Client: My target is a WXG100 family type VII secretion target from Ilumatobacter, possibly just one domain of it: MSGTHAVTPDELASLGGTLKAQIEAVNTIITSVDNPLGSIAWTGPAKEKFTQEWSGNFKSALVKLNEAFEVAGTDCERRAEGARIALG

The starting binder is a nanobody, numbered sequentially along its chain: EVQLVESGGGLVQPGGSLRLSCAASGRTSLLKDMAWFRQAPGQEREFVAGIRLSDGSTLYADSVRGRFTNSRDNSKNTLYLQMNSLRAEDTAVYYCAADTVPRPPIGTSEITYYYWGQGTLVTVSS

The two are predicted to dock like this:
């Protein structure tokens, strides 16, 4: 089968692991803002505006990105296992 | 995506008890911490109690320590808040919250929680 030998089951599983590993990096971005924002003595309209933009826009996008990494990584792992079964 | 639905609120006399429930559905395996917050009329939302799902460790606001108990069922899909010795100042809308980011220690700021329920009203009045 030409072209279908480009990816081994082990390579596909490794890609799955790499995708899931991005979740930790994204969590670090989230905590690097969330933790200080929740603990500093900052009040007023500017704080409220930033908090709304952070929670409603930026953090929401990062949470959705992590869901996508989890789904894609799990799918890669599932496809790798299926390929091993078919070969074996 | 996780959905949280609170229940168990109601009217109770001072000194009474209520048990709140928070049913979680969807991708609940992603959840790391859950918490209860409350908001009285005209006030900001405040932390009440939190729980780390991995080990069951808990954190309580000073105002409720010794009176409220945070717990969960074996499936980890339902969070409970047992509220004893209720006082008029406990009157509020109680919200369930959840977060997917591992954070030592359990977060007490509403900013640290991404998923929120719609709330259940607790009224403590004679």

How does it sit?

Consultant: Every structure and outcome here is computed, so treat each as likely but untested. The binder lies against the target's helices, mostly through CDR3. Its V101 rests on target N27 and I30, R103 pairs with D34, I111 meets L37 and T51, and Y114 covers K59, S60 and V63. From CDR1, R27 reaches target E67 and V71, and L30 meets E70.

Client: The first candidate is R103->Y. This binder arginine forms a salt bridge with target D34 and a hydrogen bond to N35, though it lies near the positive K59. In what direction, if any, would the swap move binding?

Consultant: Downward, by prediction. The model finds no reliable placement for the binder, perhaps because tyrosine cannot replace the charge pairing with D34.

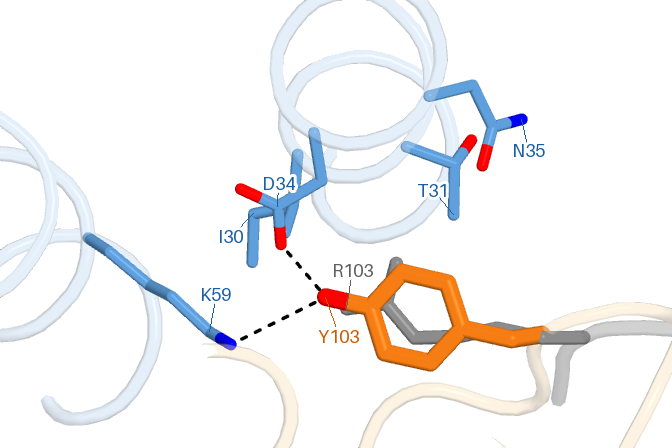
R103->Y near target D34, N35 and K59, with the old side chain gray, the new one orange and target residues blue. In every panel, a dashed line is a polar contact in that particular model; the discussion ignores those that don't recur across predictions.

Client: Should I expect R103->L, replacing that same partner of D34, to leave binding intact or change it?

Consultant: Change it for the worse, as modelled. Again the docking is uncertain, so this parent sequence seems to rely on arginine's polar contacts.

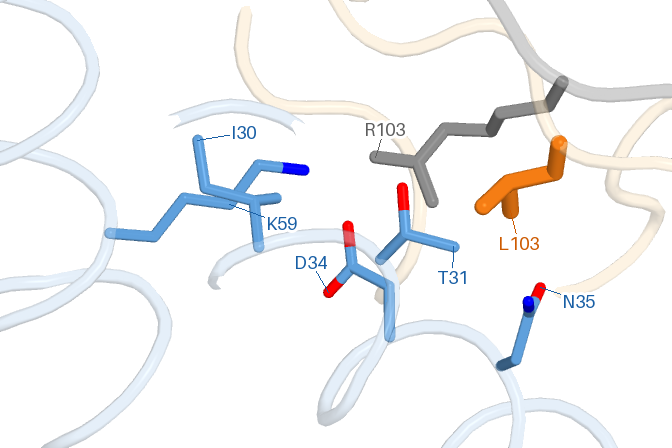
R103->L near target D34, N35 and K59.

Client: Binder I111 lies against target L37 and T51, its backbone bonded to K59, while Y114 covers V63 and hydrogen-bonds to S60. Would I111->S with Y114->Q be a gain or a loss?

Consultant: A predicted loss, with no dependable binding position. Both swaps remove hydrophobic surface, a plausible cause, but their shares can't be separated.

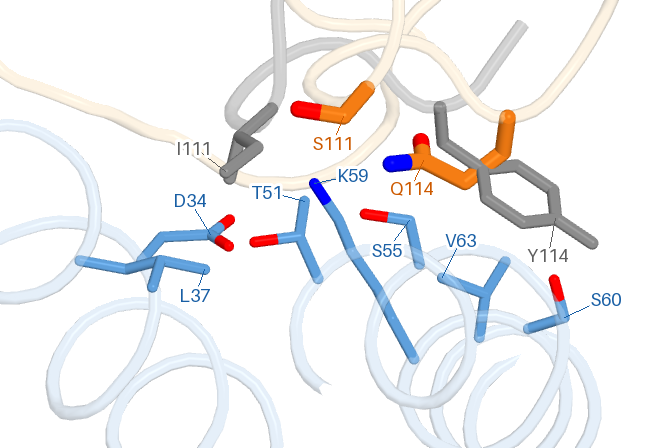
I111->S and Y114->Q near target L37, T51, K59, S60 and V63.

Client: Which way would V101->S with Y114->S move binding? The valine sits on target N27 and I30, the tyrosine on K59, S60 and V63.

Consultant: Downward in the model, which cannot settle on an arrangement. Small, polar serines probably leave those surfaces poorly covered, though either swap could be responsible.

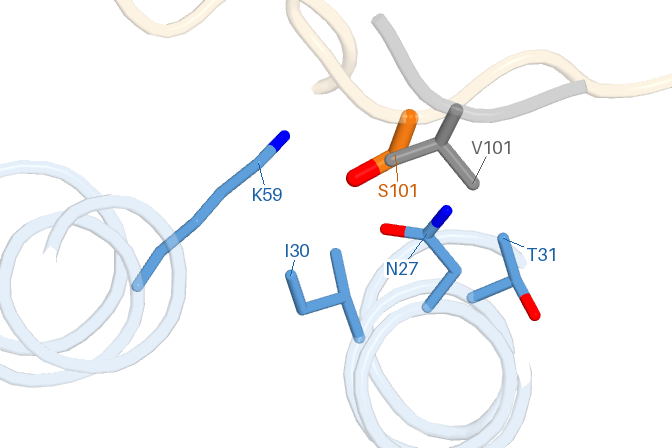
V101->S near target N27, I30 and T31.

Client: Binder T100, in CDR3, has no lasting target contact. Would T100->I change binding?

Consultant: It should leave it about intact. Isoleucine reaches target V63, but binder E1 loses a backbone bond to E67 and L30 leaves E70, possibly cancelling the benefit. The parent sequence stays.

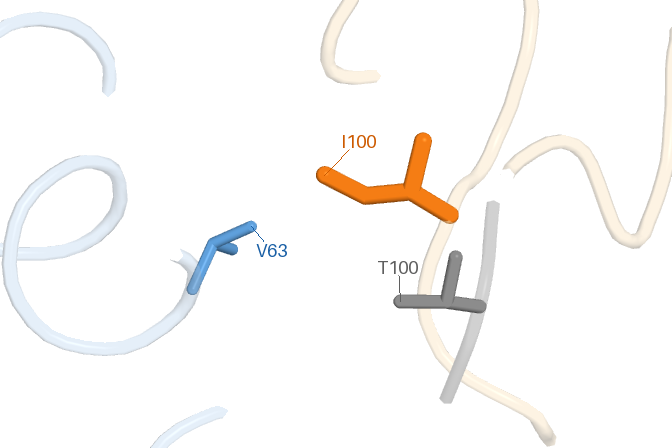
T100->I near target V63.

Client: Is P102->A a gain or a loss? That binder proline only grazes target N27.

Consultant: Neither, by prediction. Alanine makes no stable contact, binder V101 trades target I30 for T31, and binder T112 gains a backbone bond to K59. The proline ring seems dispensable.

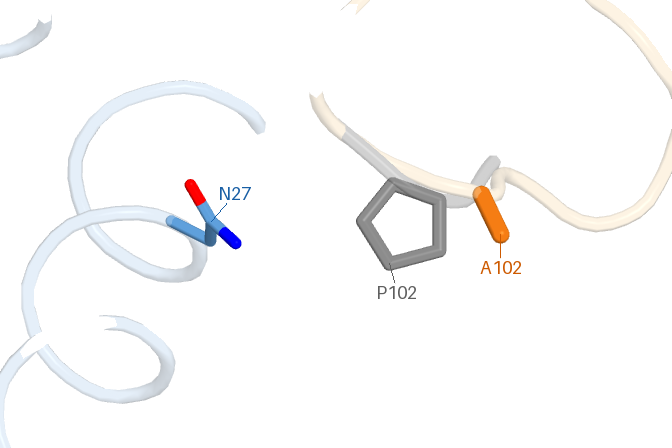
P102->A near target N27.

Client: Binder S109 just brushes target G38. Where would S109->T move binding?

Consultant: Nowhere; computed binding stays put. Threonine brushes G38 too, so its extra methyl apparently finds little to do.

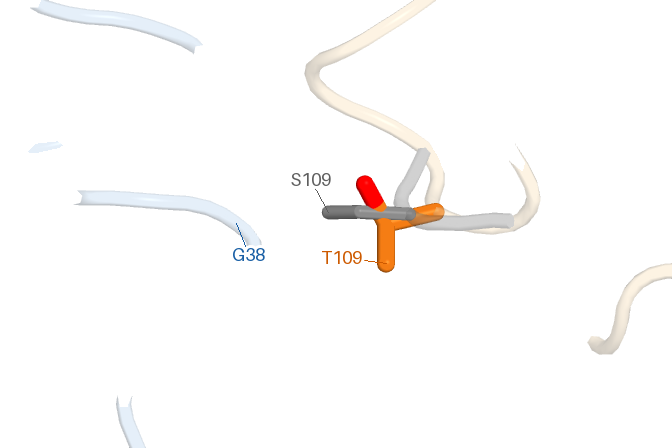
S109->T near target G38.

Client: Should S29->A with T112->F change binding? In CDR1, S29 holds no regular contact, and in CDR3, T112 skims target D34 and K59.

Consultant: For the better, the model says, so both enter the parent sequence. F112 lies against target D34, N35 and G38, with a backbone bond to K59, while A29 merely grazes E70. Binder L30 also gains N66, and V101 gains T31. Glycine leaves room on a helix for a flat ring, making F112 the likelier contributor, though the swaps come together.

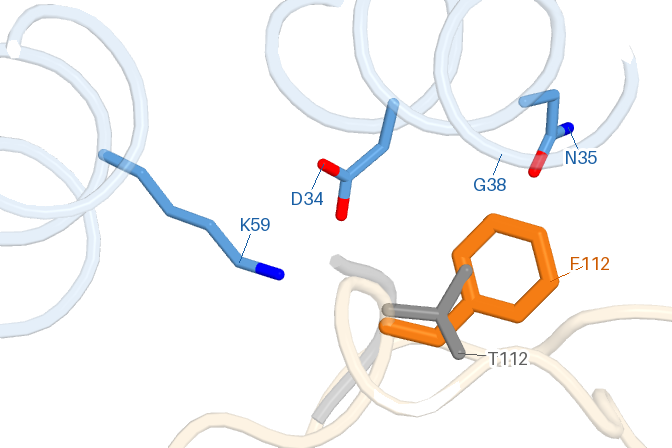
T112->F near target D34, N35, G38 and K59.

Client: On that parent sequence, is R103->L with P104->Q a gain or a loss? R103 still bonds to target D34 and N35, and P104 has no steady partner.

Consultant: A modelled loss. L103 rests on D34, and Q104 grazes N35. Salt bridges appear from binder D99 to target K59 and from binder R27 to E70. They apparently don't make up for losing arginine's bonds and binder I111's backbone bond to K59, and D99 also nears the negative D34.

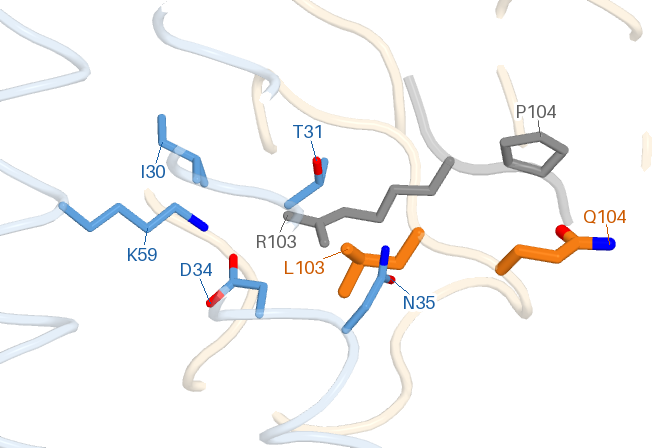
R103->L and P104->Q near target D34, N35 and K59.

Client: In what direction would R103->L alone move binding now, with the same D34 and N35 contacts at stake?

Consultant: Sharply downward, by prediction, with no trustworthy placement. F112 evidently isn't enough to make the arginine expendable.

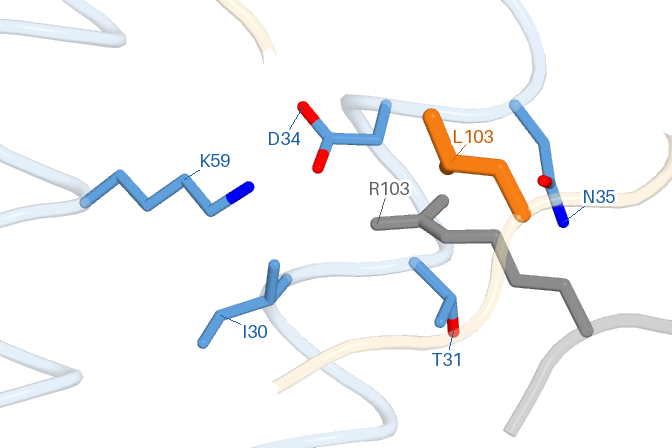
R103->L near target I30, D34, N35 and K59.

Client: Would T100->I, I111->V and Y115->W together change binding? Binder T100 now skims target N27 and V63, I111 holds L37, T51 and K59, and Y115 in CDR3 hydrogen-bonds to E67.

Consultant: For the worse, as computed. I100 and W115 both meet V63, but the E67 bond goes, and V111 keeps only L37. Valine's shorter reach may be the cost, though that swap isn't isolated.

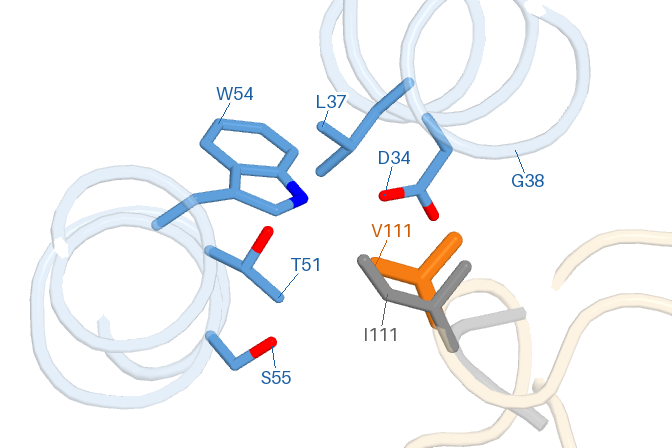
I111->V near target L37, T51 and W54.

Client: Is P104->Q with Y115->W a gain or a loss? The proline has no firm contact, and the tyrosine has its bond to target E67.

Consultant: Neither is expected, so neither swap is kept. Q104 stays unengaged, and W115 settles on target V63. Binder T100 gains hydrogen bonding to N27, while V101 leaves I30. It looks like an even exchange.

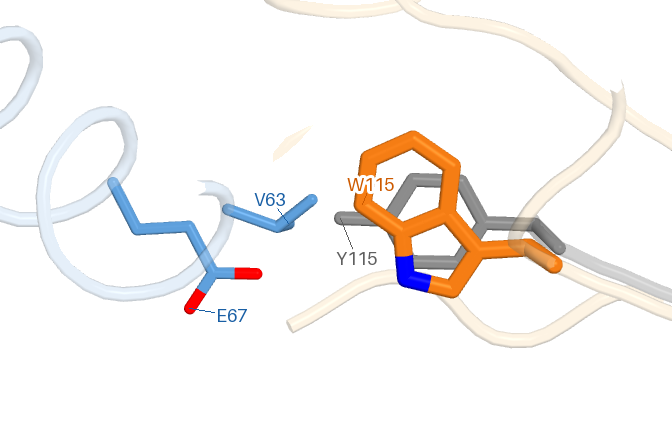
Y115->W near target V63 and E67.

Client: Which way would S109->T move binding in this parent sequence, where the serine still grazes target G38?

Consultant: Neither way, in the model. Threonine makes the same light touch. Binder V101 slips off T31 and F112 off G38, with little apparent cost.

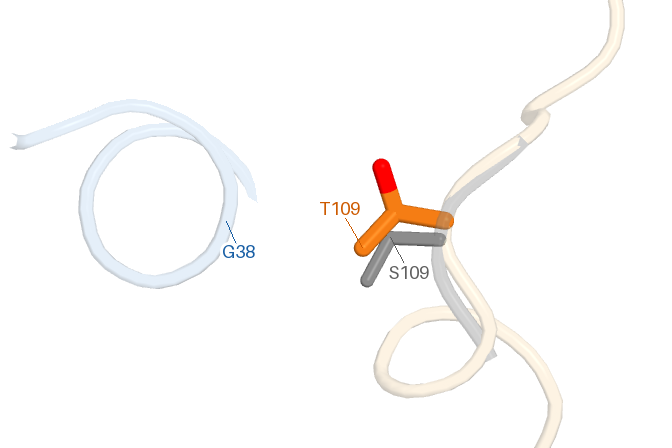
S109->T beside target G38.

Client: Should I expect R27->L, R103->L and Y115->W to leave binding intact or change it? Binder R27 lies on target V71, R103 bonds to D34 and N35, and Y115 bonds to E67.

Consultant: Change it for the better, by prediction, and all three join the parent sequence. L27 lies against E67 and V71, L103 against D34 and N35, and W115 against V63. Binder D99 pairs with target K59, and T100 bonds to N27 through its backbone.

Removing arginine may free K59 for D99, but that bridge also appears in the weaker candidate with Q104, so it can't be the whole explanation. Since R103->L alone does badly, the hydrophobic contacts of L27 and W115 may be what lets leucine work. No single swap earns the credit.

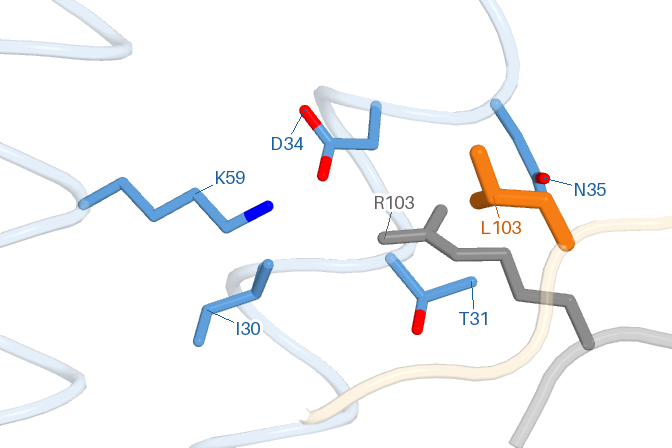
R103->L near target T31, D34, N35 and K59.

Client: Would L30->I, V101->I and P104->N be a gain or a loss? Binder L30 now contacts target I23, N66 and E67, V101 sits on N27 and I30, and P104 brushes N35.

Consultant: A large predicted loss, leaving no convincing complex. Isoleucine branches closer to the backbone than leucine and is bulkier than valine, so either site might fit badly. Losing proline could also loosen the loop.

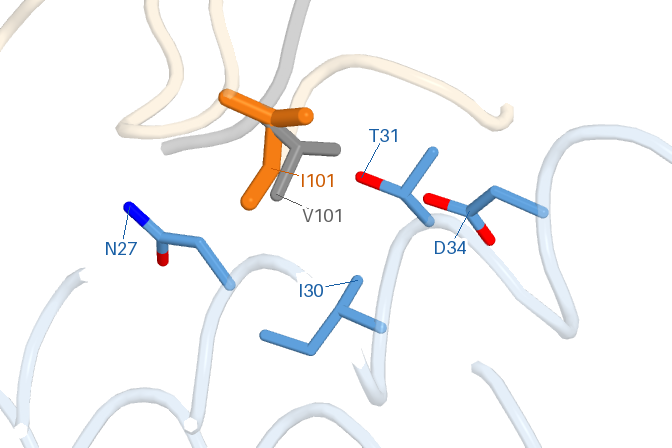
V101->I near target N27, I30, T31 and D34.

Client: Binder A29 only skims target E70. Where would A29->S move binding?

Consultant: It stays put, as modelled, and alanine is retained. Serine hydrogen-bonds to E70, but that may simply replace bonds to water. This also suggests that F112 drives the earlier paired gain.

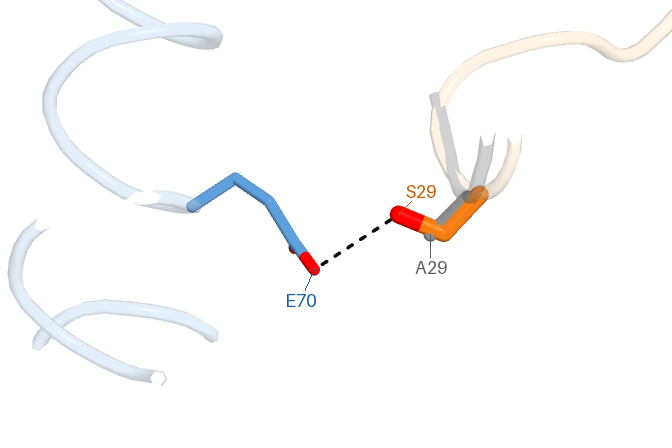
A29->S near target E70.

Client: Would L30->V, L103->P and F112->I change binding? L30 touches target I23, N66 and E67, L103 touches D34 and N35, and F112 covers D34, L37 and G38.

Consultant: Greatly for the worse, according to the model, which can no longer place the binder with confidence. Valine shortens the reach, proline constrains the backbone, and isoleucine lacks a flat ring. Any of these could matter.

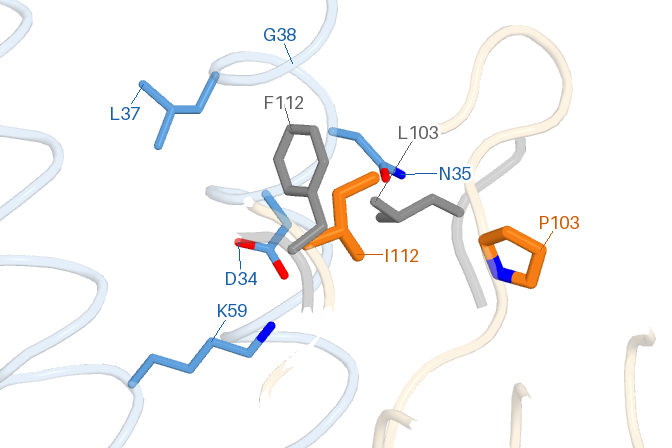
L103->P and F112->I near target D34, N35, L37 and G38.

Client: Binder T100 now hydrogen-bonds to target N27 through both side chain and backbone. Would T100->I be a gain or a loss?

Consultant: A predicted gain, and it is kept. I100 preserves the backbone bond and adds contact with target V63 and N66. Binder L30 shifts from N66 to E70, and V101 regains T31. The same swap is neutral in the starting design, so the loop may now be better placed to use it.

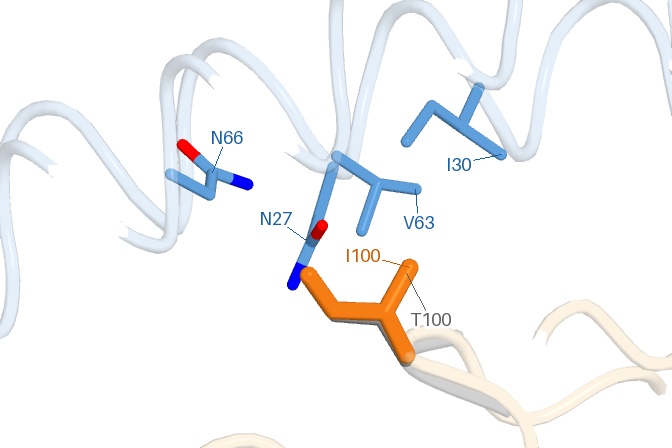
T100->I near target N27, I30, V63 and N66.

Client: Which design is best overall?

Consultant: That one, carrying R27->L, S29->A, T100->I, R103->L, T112->F and Y115->W. It is predicted to bind far better than the start, with a confidently modelled interface: EVQLVESGGGLVQPGGSLRLSCAASGLTALLKDMAWFRQAPGQEREFVAGIRLSDGSTLYADSVRGRFTNSRDNSKNTLYLQMNSLRAEDTAVYYCAADIVPLPPIGTSEIFYYWWGQGTLVTVSS

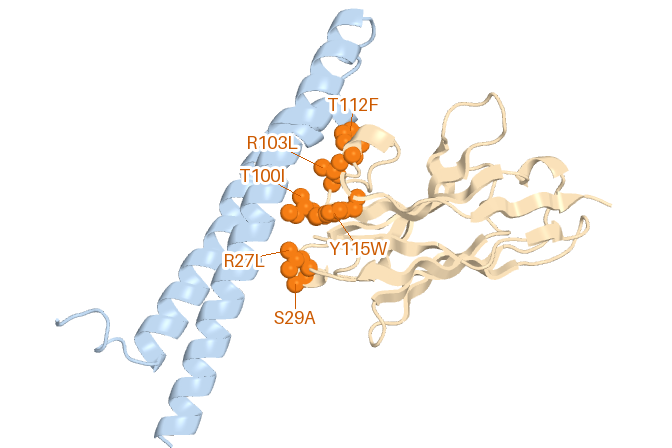
The whole final complex, with the target pale blue, the binder pale orange and side chains that differ from the start as orange spheres.

Client: So what does this target want from a binder?

Consultant: The predictions favor broad hydrophobic coverage of its helices, mainly by CDR3. That means a flat ring at binder 112 over target D34, L37 and G38, and I100, Y114 and W115 around target V63. They favor keeping V101 on N27, I30 and T31, and I111 on T51. In CDR1, leucines suit position 27, on E67 and V71, and position 30, on I23, E67 and E70. Polar support comes from binder D99 to K59, Y114 to S60, and the backbone of I100 to N27.

Position 103 depends on its company: arginine is favored there unless leucine arrives with L27 and W115. The predictions disfavor combinations that shrink 101, 111 or 114, or reshape 30 and 112, though individual blame is uncertain. The swaps tried at 29, 102 and 109 make little computed difference.